The target is an HxlR-type helix-turn-helix protein from Hyphomicrobiales. Its sequence is: MENQTMADGEINMHEEMRRAFALLSGKWKLEIMWLLHQRIHRFGELRKAIPGITQHMLTAQLRELEADGLVSRTIFAEVPPRVEYEITQKARGLGPTMEALTAWWNEYGKSVPVKPSTRGRKARDG

The binder is an antibody Fv that starts as: VH: EVQLVQSGAEVKKPGASVKVSCKASGYTLTRNDMHWVRQAPGQGLEWIGGISPRSGKPIYRRKFQGRVTMTADTSTSTVYMELSSLRSEDTAVYYCAREEILPFDYWGQGTLVTVSS VL: DVQVTQSPSSLSASVGDRVTITCRSSQSLDSEDYPGDFSWYLHKPGKAPQLLIYEASKLASGVPDRFSGSGSGTDFTLTISSLQPEDFATYYCMQMFVMQATFGQGTKVEIK

Structure prediction before any mutation:
């Protein structure tokens, strides 16, 4: 009588957690998603609302968010085209998680050292 | 390695339809938009339209509106272009090209479509 | 529809020559809703087109630095500083907004 083996495709939970956190990795993704949580934005509105972001960086982040199903893009075929971005239902499902993470950070984050190499930039109001 | 491999050459009669495929490998199809470009003999490059594979929504050049249909099958990493009511002036090499961060950085090998009576 | 006018339609040149090709678009790239992109392609018979320049002036990976692009708004230029034997080809400019693209008519660069 043979022992049963583990089913094929059984998932490593540590790998799944790494994948989940990777969805939000990216310099500007949280800022973009926060803005789109508030309302639909056009590309130019997002760029103006995020200090320091370049057109290249914004485009790259938006394509990643779209590919991951966190943001949807609507193209109105005009000349020039009008493009609107909106947060998806999948991304709205992160709301409670982000609230919990923020609450944890507000309680414990003061003890975490500030990373070096921020050149004299003052980001107090950011 | 990113590759776009297209279906083989087609010979069609006027009034028929042709459907050309473009299979993507080496990257995730939904991370880009896919475009179709053709070149008729002795002519320049002509953009036909594009499709966003995640949404399945195409945008066509006005000249082709009503005659072209673009679709994407994300499960097979393949996009399709169908051109109907073929005329002799539709004889061309048809290319697929991807747009991700860069415009048209990878192209398919081309598919010759010949329309003759 | 956006229209892109490319000139000249053809030119003859020798190896080592400086070559300049221009494009003019009917629509400015500057848009609050989505800035467009302007790119240049090299095309040889029997091969797929090759991206040379994107964002008007940035070299694509593997493209020699004898190629350069410039321009903004509606007027754009491709320059080949010292033409090489492998550069005899047809060149196209292209203006793209999201999911909408327009090619210039092409410039055939031939051996003199």
């Amino acid at each position: 009588m043979e022992n049963q083996t583990m089913a094929d495709g059984e998932i490593n939970m540590h790998e799944e957690m790494r994948r989940a956190f990777a969805l939000l990795s990216g310099k500007w993704k949280l800022e973009i998603m926060w803005l789109l949580h508030q309302r639909i934005h056009r590309f130019g509105e997002l760029r103006k609302a995020i200090p320091g972001i370049t057109q290249h960086m914004l485009t790259a982040q938006l394509r990643e968010l779209e590919a991951d199903g966190l943001v949807s893009r609507t193209i109105f075929a005009e000349v020039p085209p009008r493009v609107e971005y909106e947060i998806t239902q999948k991304a709205r499902g992160l709301g409670p998680t982000m609230e919990a993470l923020t609450a944890w950070w507000n309680e414990y984050g003061k003890s975490v050292p500030v990373k070096p190499s921020t050149r004299g930039r003052k980001a107090r109001d950011g | 390695e990113v590759q776009l491999v297209q279906s083989g050459a087609e010979v069609k009669k006027p009034g028929a339809s042709v459907k050309v495929s473009c299979k993507a490998s080496g990257y995730t199809l939904t991370r880009n938009d896919m475009h179709w470009v053709r070149q008729a003999p002795g002519q320049g490059l002509e953009w036909i339209g594009g499709i966003s594979p995640r949404s399945g929504k195409p945008i066509y050049r006005r000249k082709f509106q009503g005659r072209v249909t673009m679709t994407a099958d994300t499960s097979t990493s393949t996009v399709y272009m169908e051109l109907s009511s073929l005329r002799s002036e539709d004889t061309a090499v048809y290319y697929c090209a991807r747009e991700e961060i860069l415009p048209f950085d990878y192209w398919g090998q081309g598919t010759l479509v010949t329309v003759s009576s | 529809d956006v229209q892109v006018t490319q000139s000249p339609s053809s030119l003859s040149a020798s190896v080592g020559d400086r070559v300049t090709i221009t494009c003019r678009s009917s629509q400015s790239l500057d848009s609050e809703d989505y800035p467009g992109d302007f790119s240049w392609y090299l095309h040889k018979p029997g091969k797929a087109p090759q991206l040379l320049i994107y964002e008007a002036s940035k070299l694509a990976s593997g493209v020699p630095d004898r190629f350069s692009g410039s321009g903004s708004g509606t007027d754009f230029t491709l320059t080949i500083s010292s033409l090489q034997p492998e550069d005899f080809a047809t060149y196209y400019c292209m203006q793209m907004f999201v999911m909408q693209a327009t090619f210039g008519q092409g410039t055939k660069v031939e051996i003199k």

The site spans a helical surface, including F43, Q55, H56, T59, R63 and E66, and strands carrying R73, I75 and V83, joined by a loop containing P80 and P81. Target residues have no prefix, while H: and L: mark the antibody's heavy and light chains, each numbered sequentially. All structures and outcomes here are computed, and none has been confirmed by experiment. Each variant is built on the template, the best design so far.

## Variant 1: L:98

Substituting V to T at position L:98, in CDR-L3, sends computed binding down. The valine rests against I75 and V83, whereas the variant cannot be placed confidently on the target. Threonine is nearly the same size, so its hydroxyl is probably a poor match for this hydrophobic patch.

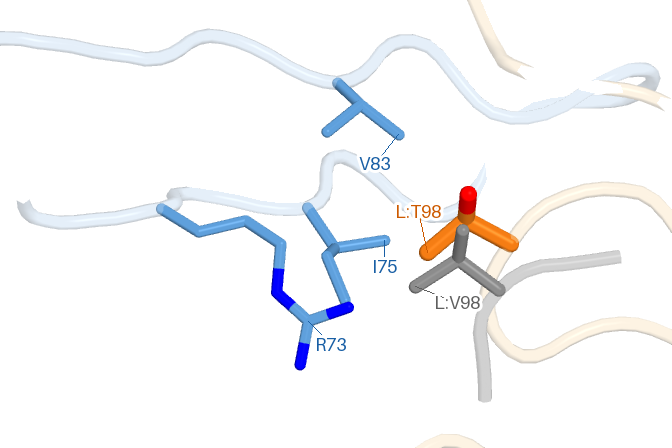
V to T at L:98 near R73, I75 and V83, with the old side chain gray, the new one orange and target residues blue. Throughout, dashed lines are the polar contacts of just the one model drawn; a bond that most other predictions lack is treated as absent in the text.

## Variant 2: H:101 and L:27

With I to Q at H:101 (CDR-H3) and Q to W at L:27 (CDR-L1), computed binding goes down. In the template, H:I101 lies against H56 and A60, and L:Q27 touches V79. No reliable pose emerges for the variant, and either the lost hydrophobic packing or the added bulk could be responsible.

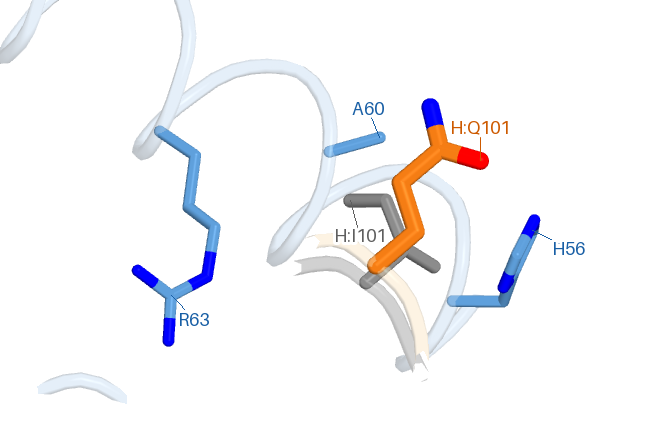
I to Q at H:101, overlaid on the template's pose beside H56, A60 and R63.

## Variant 3: L:38 and L:96

Pairing F to L at L:38 (CDR-L1) with M to N at L:96 (CDR-L3) lowers computed binding. Neither original residue touches the target consistently, and the variant's placement is uncertain. Contacts offer no explanation, though these side chains may support the loops from behind.

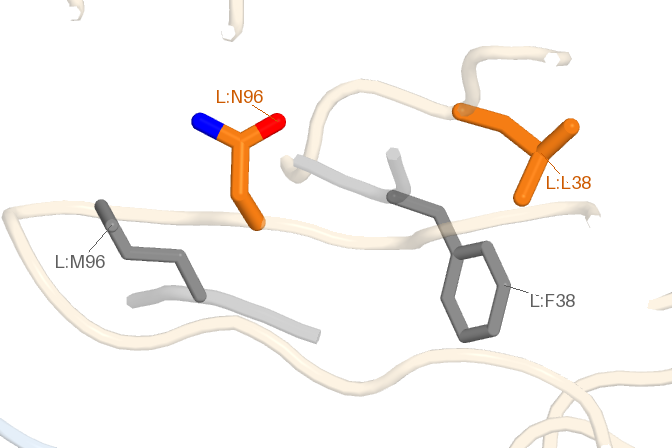
M to N at L:96 and F to L at L:38, with no target residue close enough to show.

## Variant 4: L:97

F to T at L:97, in CDR-L3, leaves computed binding about the same. Both side chains sit against P81, so this contact apparently needs no aromatic ring. The template keeps phenylalanine.

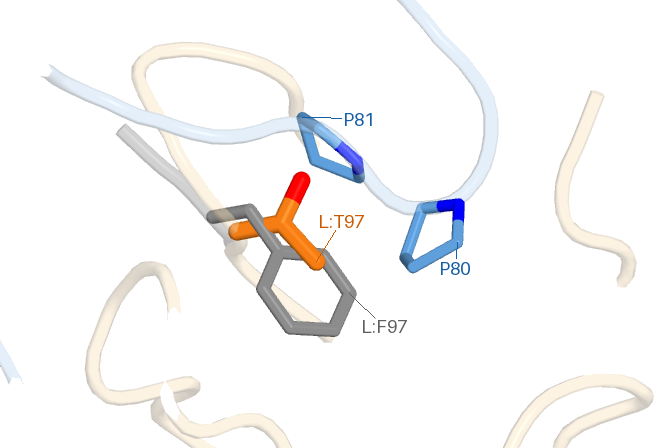
F to T at L:97 beside P80 and P81.

## Variant 5: L:35

After P to W at L:35, in CDR-L1, computed binding goes down. The proline nestles against F43 and Q55, while the tryptophan variant has no dependable pose. The large ring may not fit, or the loop may need proline's rigidity.

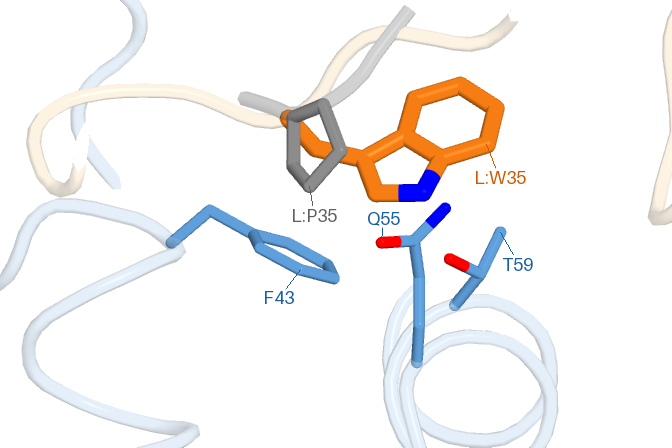
P to W at L:35 near F43, Q55 and T59.

## Variant 6: H:54 and L:32

This variant combines R to Y at H:54 (CDR-H2) with E to D at L:32 (CDR-L1), and computed binding goes up. The arginine hydrogen-bonds to the backbone of E66 and A67; the tyrosine instead lies against A67 and G69. The shorter acid at L:32 trades a K48 salt bridge and a backbone bond with G44 for a salt bridge to R47.

Elsewhere, H:R31 pairs with D68 and the L:G36 backbone bonds to Q55, while L:D33 lets go of R42. Neither substitution can be credited alone, and both enter the template.

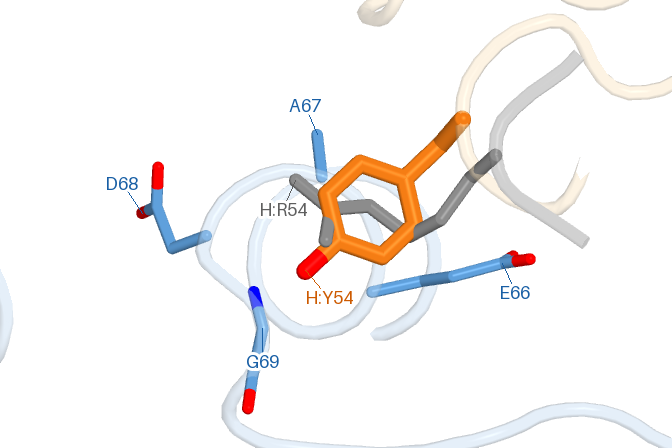
R to Y at H:54 beside E66, A67, D68 and G69.

## Variant 7: H:103

P to T at H:103, in CDR-H3, raises computed binding. Neither residue holds a steady contact with the target, but L:Q27 now touches P80 and L:Y34 hydrogen-bonds to R42. The effect is presumably indirect, perhaps through a less constrained loop. The threonine is carried forward.

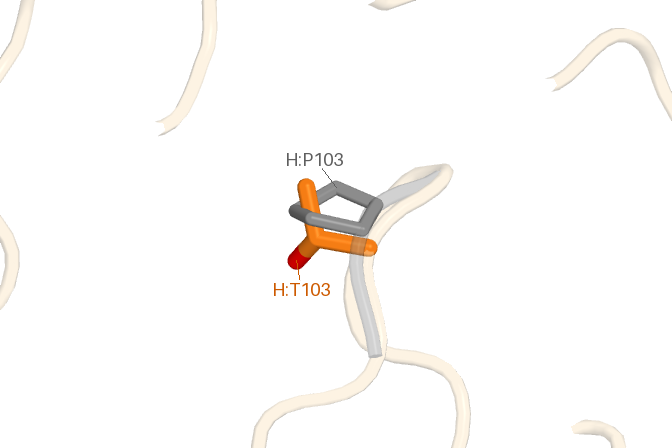
P to T at H:103, with no target residue near enough to draw.

## Variant 8: H:100

With E to D at H:100, in CDR-H3, computed binding holds roughly steady. Neither acid engages the target consistently, which may be why its length matters little. Glutamate stays.

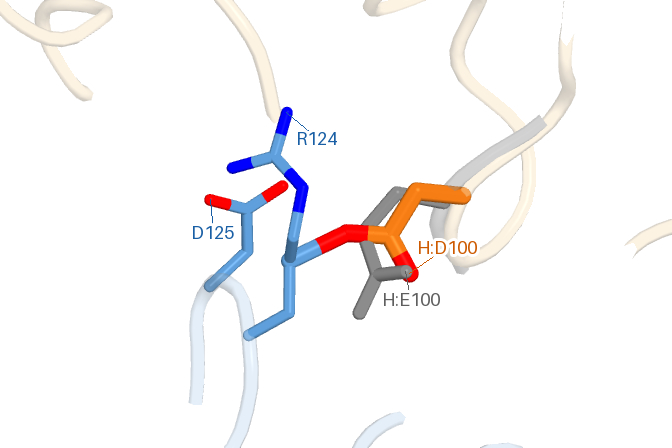
E to D at H:100, shown with R124 and D125.

## Variant 9: L:33 and L:34

CDR-L1 takes D to W at L:33 and Y to L at L:34, and computed binding goes down sharply. Tryptophan lies against G44 and E45 but cannot replace the aspartate's salt bridge to R42. Leucine keeps the tyrosine's packing with P80 and P81 but lacks its hydrogen bond to R42. Taking these polar partners from R42 is a plausible cause.

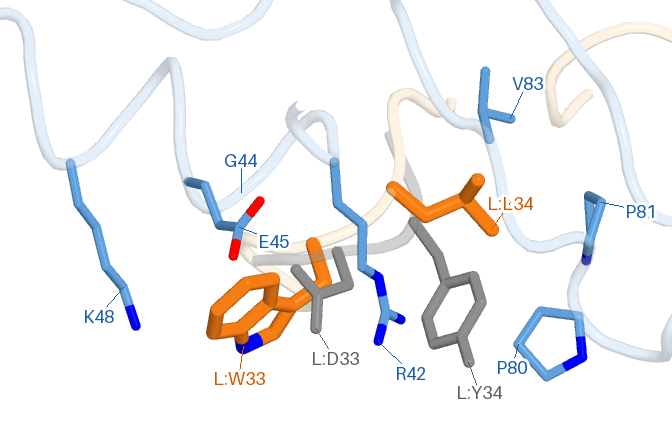
D to W at L:33 and Y to L at L:34 among R42, G44, E45, P80 and P81.

## Variant 10: L:34 and L:55

Y to M at L:34 (CDR-L1) and E to H at L:55 (CDR-L2) leave computed binding essentially unchanged. Methionine still meets P80 and P81, and histidine preserves the glutamate's hydrogen bond to H56. The tyrosine's bond to R42 disappears and so looks dispensable, unless the substitutions offset each other. Neither is kept.

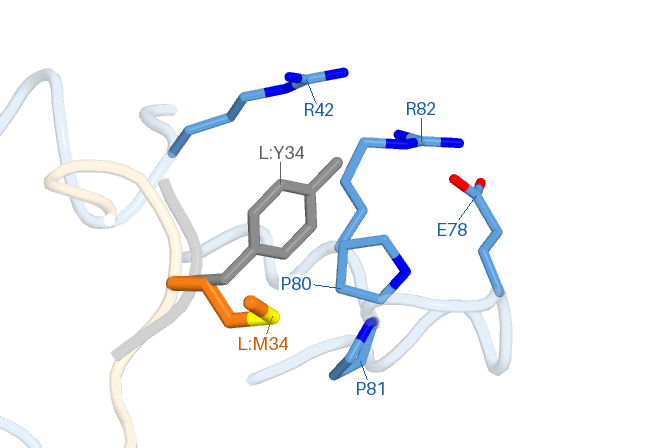
Y to M at L:34 near R42, P80 and P81.

## Variant 11: H:52, H:59 and L:100

S to I at H:52 and I to V at H:59, both in CDR-H2, join Q to L at L:100 in CDR-L3. Computed binding goes up. Where serine only grazes E66 and R73, isoleucine settles against R73. H:V59 retains I75, L:L100 retains P81, and H:Y54 gains contact with S72 and the R73 backbone.

Added nonpolar surface probably suits the arginine's aliphatic stem and the proline ring, although the individual effects cannot be separated. All three join the template.

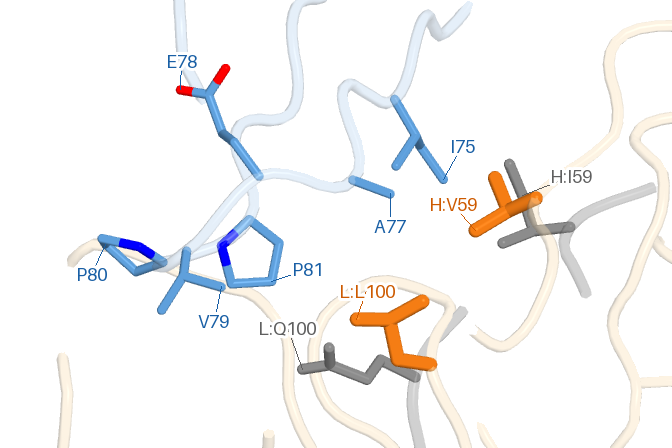
Q to L at L:100 and I to V at H:59 near I75, A77, P80 and P81.

## Variant 12: H:54, L:35 and L:98

With Y to R at H:54, P to M at L:35 and V to I at L:98, computed binding falls steeply. Arginine regains its bonds to the E66 and A67 backbone, but gives up S72 and R73 and brings positive charge near K90. Methionine keeps F43 while exchanging V83 for Q55, and isoleucine keeps V83 but loses I75 and P81. Repulsion and poorer packing may both contribute.

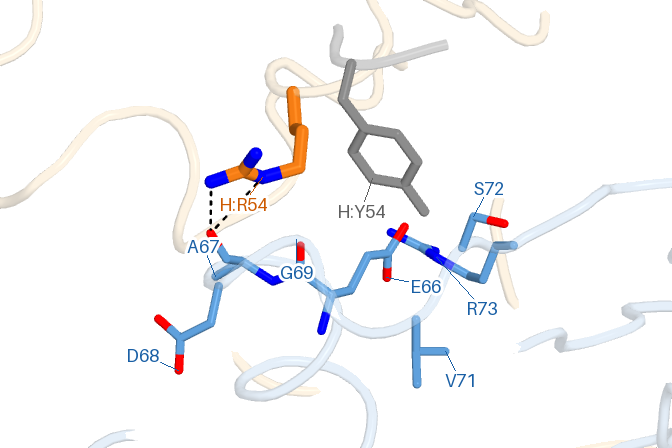
Y to R at H:54 beside E66, A67, G69, S72 and R73.

## Variant 13: H:102 and L:34

L to R at H:102 (CDR-H3) comes with Y to G at L:34, and computed binding goes up. Leucine simply touches T59, whereas arginine also hydrogen-bonds to it and reaches Q55. Glycine gives up the contacts with P80 and Q55, only brushing F43 and V83.

The antibody shifts, bringing H:I101 against H56 and T59. A long polar side chain plausibly suits this polar helix face, and glycine may make room for the move. The template takes both.

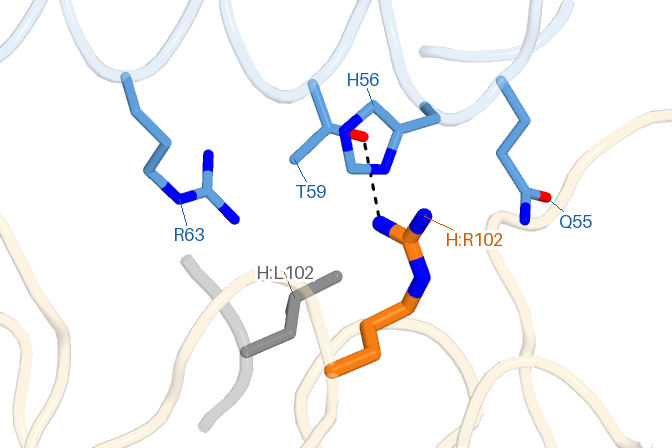
L to R at H:102 near Q55, H56, T59 and R63.

## Variant 14: L:36 and L:97

G to P at L:36 (CDR-L1) and F to W at L:97 send computed binding far down. The glycine's backbone bond to Q55 is lost, as is the packing of L:P35 with F43. Tryptophan keeps P81 and adds P80. Proline, which restricts the backbone and has no amide hydrogen, is the likelier cause, though it is not tested alone.

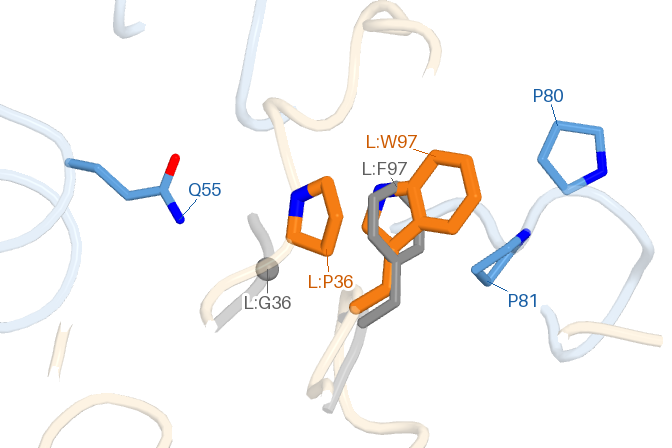
G to P at L:36 and F to W at L:97 with Q55, P80 and P81.

## Variant 15: H:33, L:37 and L:55

The substitutions are D to G at H:33 (CDR-H1), D to Q at L:37 (CDR-L1) and E to R at L:55. Computed binding drops heavily. In the template, H:D33 forms a salt bridge with R73, L:D37 skims Q55 and L:E55 bonds to H56. The variant cannot be placed reliably, but stripping acids from a surface facing basic residues probably hurts.

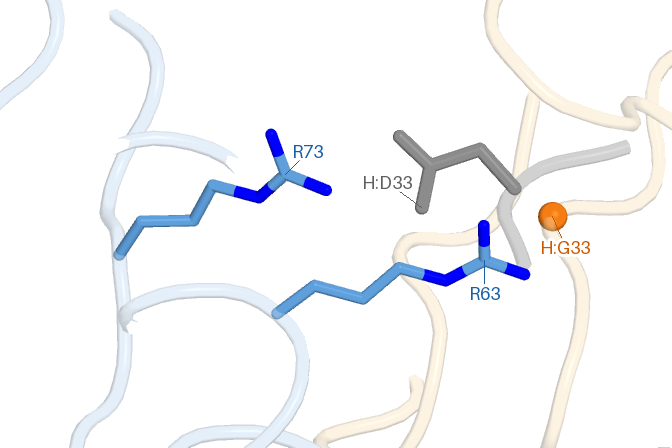
D to G at H:33 near R63 and R73.

## Variant 16: H:52 and L:36

Following I to D at H:52 and G to Q at L:36, computed binding goes down. Aspartate replaces packing against R73 with salt bridges to R63 and R73, but also sits near the negative E66. Glutamine preserves the backbone bond to Q55, although nearby contacts with K48 and G44 are lost. Repulsion, the cost of burying a charge or a disturbed CDR-L1 may outweigh the new bridges.

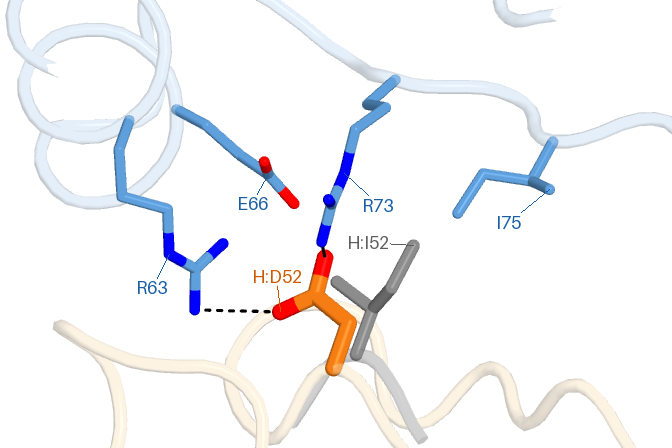
I to D at H:52 among R63, E66, R73 and I75.

## Variant 17: H:54 and H:101

Combining Y to V at H:54 with I to T at H:101 lowers computed binding greatly. Valine still touches E66 but loses the tyrosine's hydrogen bond. Isoleucine covers H56, T59 and A60, while threonine scarcely reaches H56 and R63, and the bond from L:E55 to H56 also goes. Both replacements may be too small to fill their places.

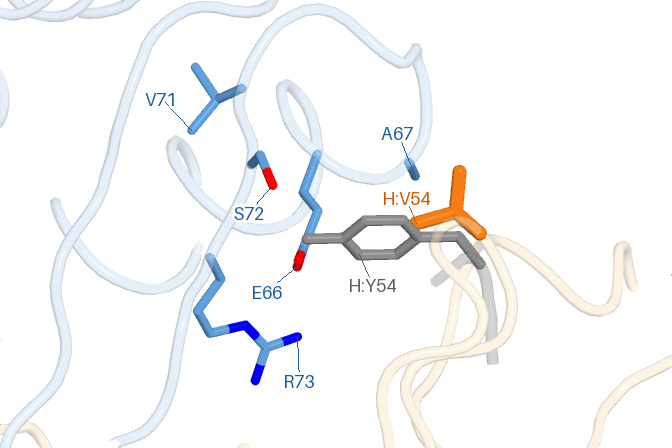
Y to V at H:54 beside E66, A67, V71, S72 and R73.

## What the target asks of a binder

The best design is variant 13, with computed binding far above the start. It carries H:I52, H:Y54, H:V59, H:R102, H:T103, L:D32, L:G34 and L:L100, of which only H:T103 is tested alone.

Its sequence is: VH: EVQLVQSGAEVKKPGASVKVSCKASGYTLTRNDMHWVRQAPGQGLEWIGGIIPYSGKPVYRRKFQGRVTMTADTSTSTVYMELSSLRSEDTAVYYCAREEIRTFDYWGQGTLVTVSS VL: DVQVTQSPSSLSASVGDRVTITCRSSQSLDSDDGPGDFSWYLHKPGKAPQLLIYEASKLASGVPDRFSGSGSGTDFTLTISSLQPEDFATYYCMQMFVMLATFGQGTKVEIK

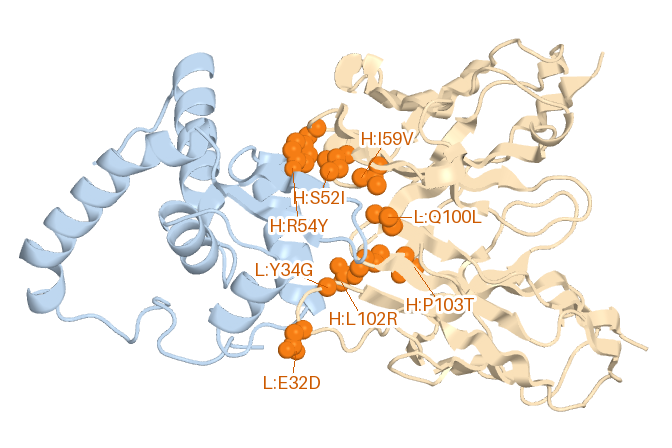
The final complex, with the target pale blue, the binder pale orange and side chains that differ from the start as orange spheres.

The predictions favor nonpolar side chains over I75, P81 and V83, centered on valine at L:98 and supported by H:V59, L:M99 and L:L100. On the helical surface, they favor isoleucine at H:101, a long hydrogen-bonding residue at H:102, tyrosine at H:54 and proline at L:35. Acids at H:33 and L:33 pair with R73 and R42, while H:I52 gives R73 a hydrophobic neighbor. Q55 and H56 take hydrogen bonds from the L:36 backbone and the L:55 side chain.

The predictions argue against a polar residue at L:98 or a bulky ring at L:35. With less certainty, because the substitutions come in groups, they also disfavor polar residues at H:101, arginine or valine at H:54, proline at L:36, an acid at H:52 and removing the acids that face R42 and R73.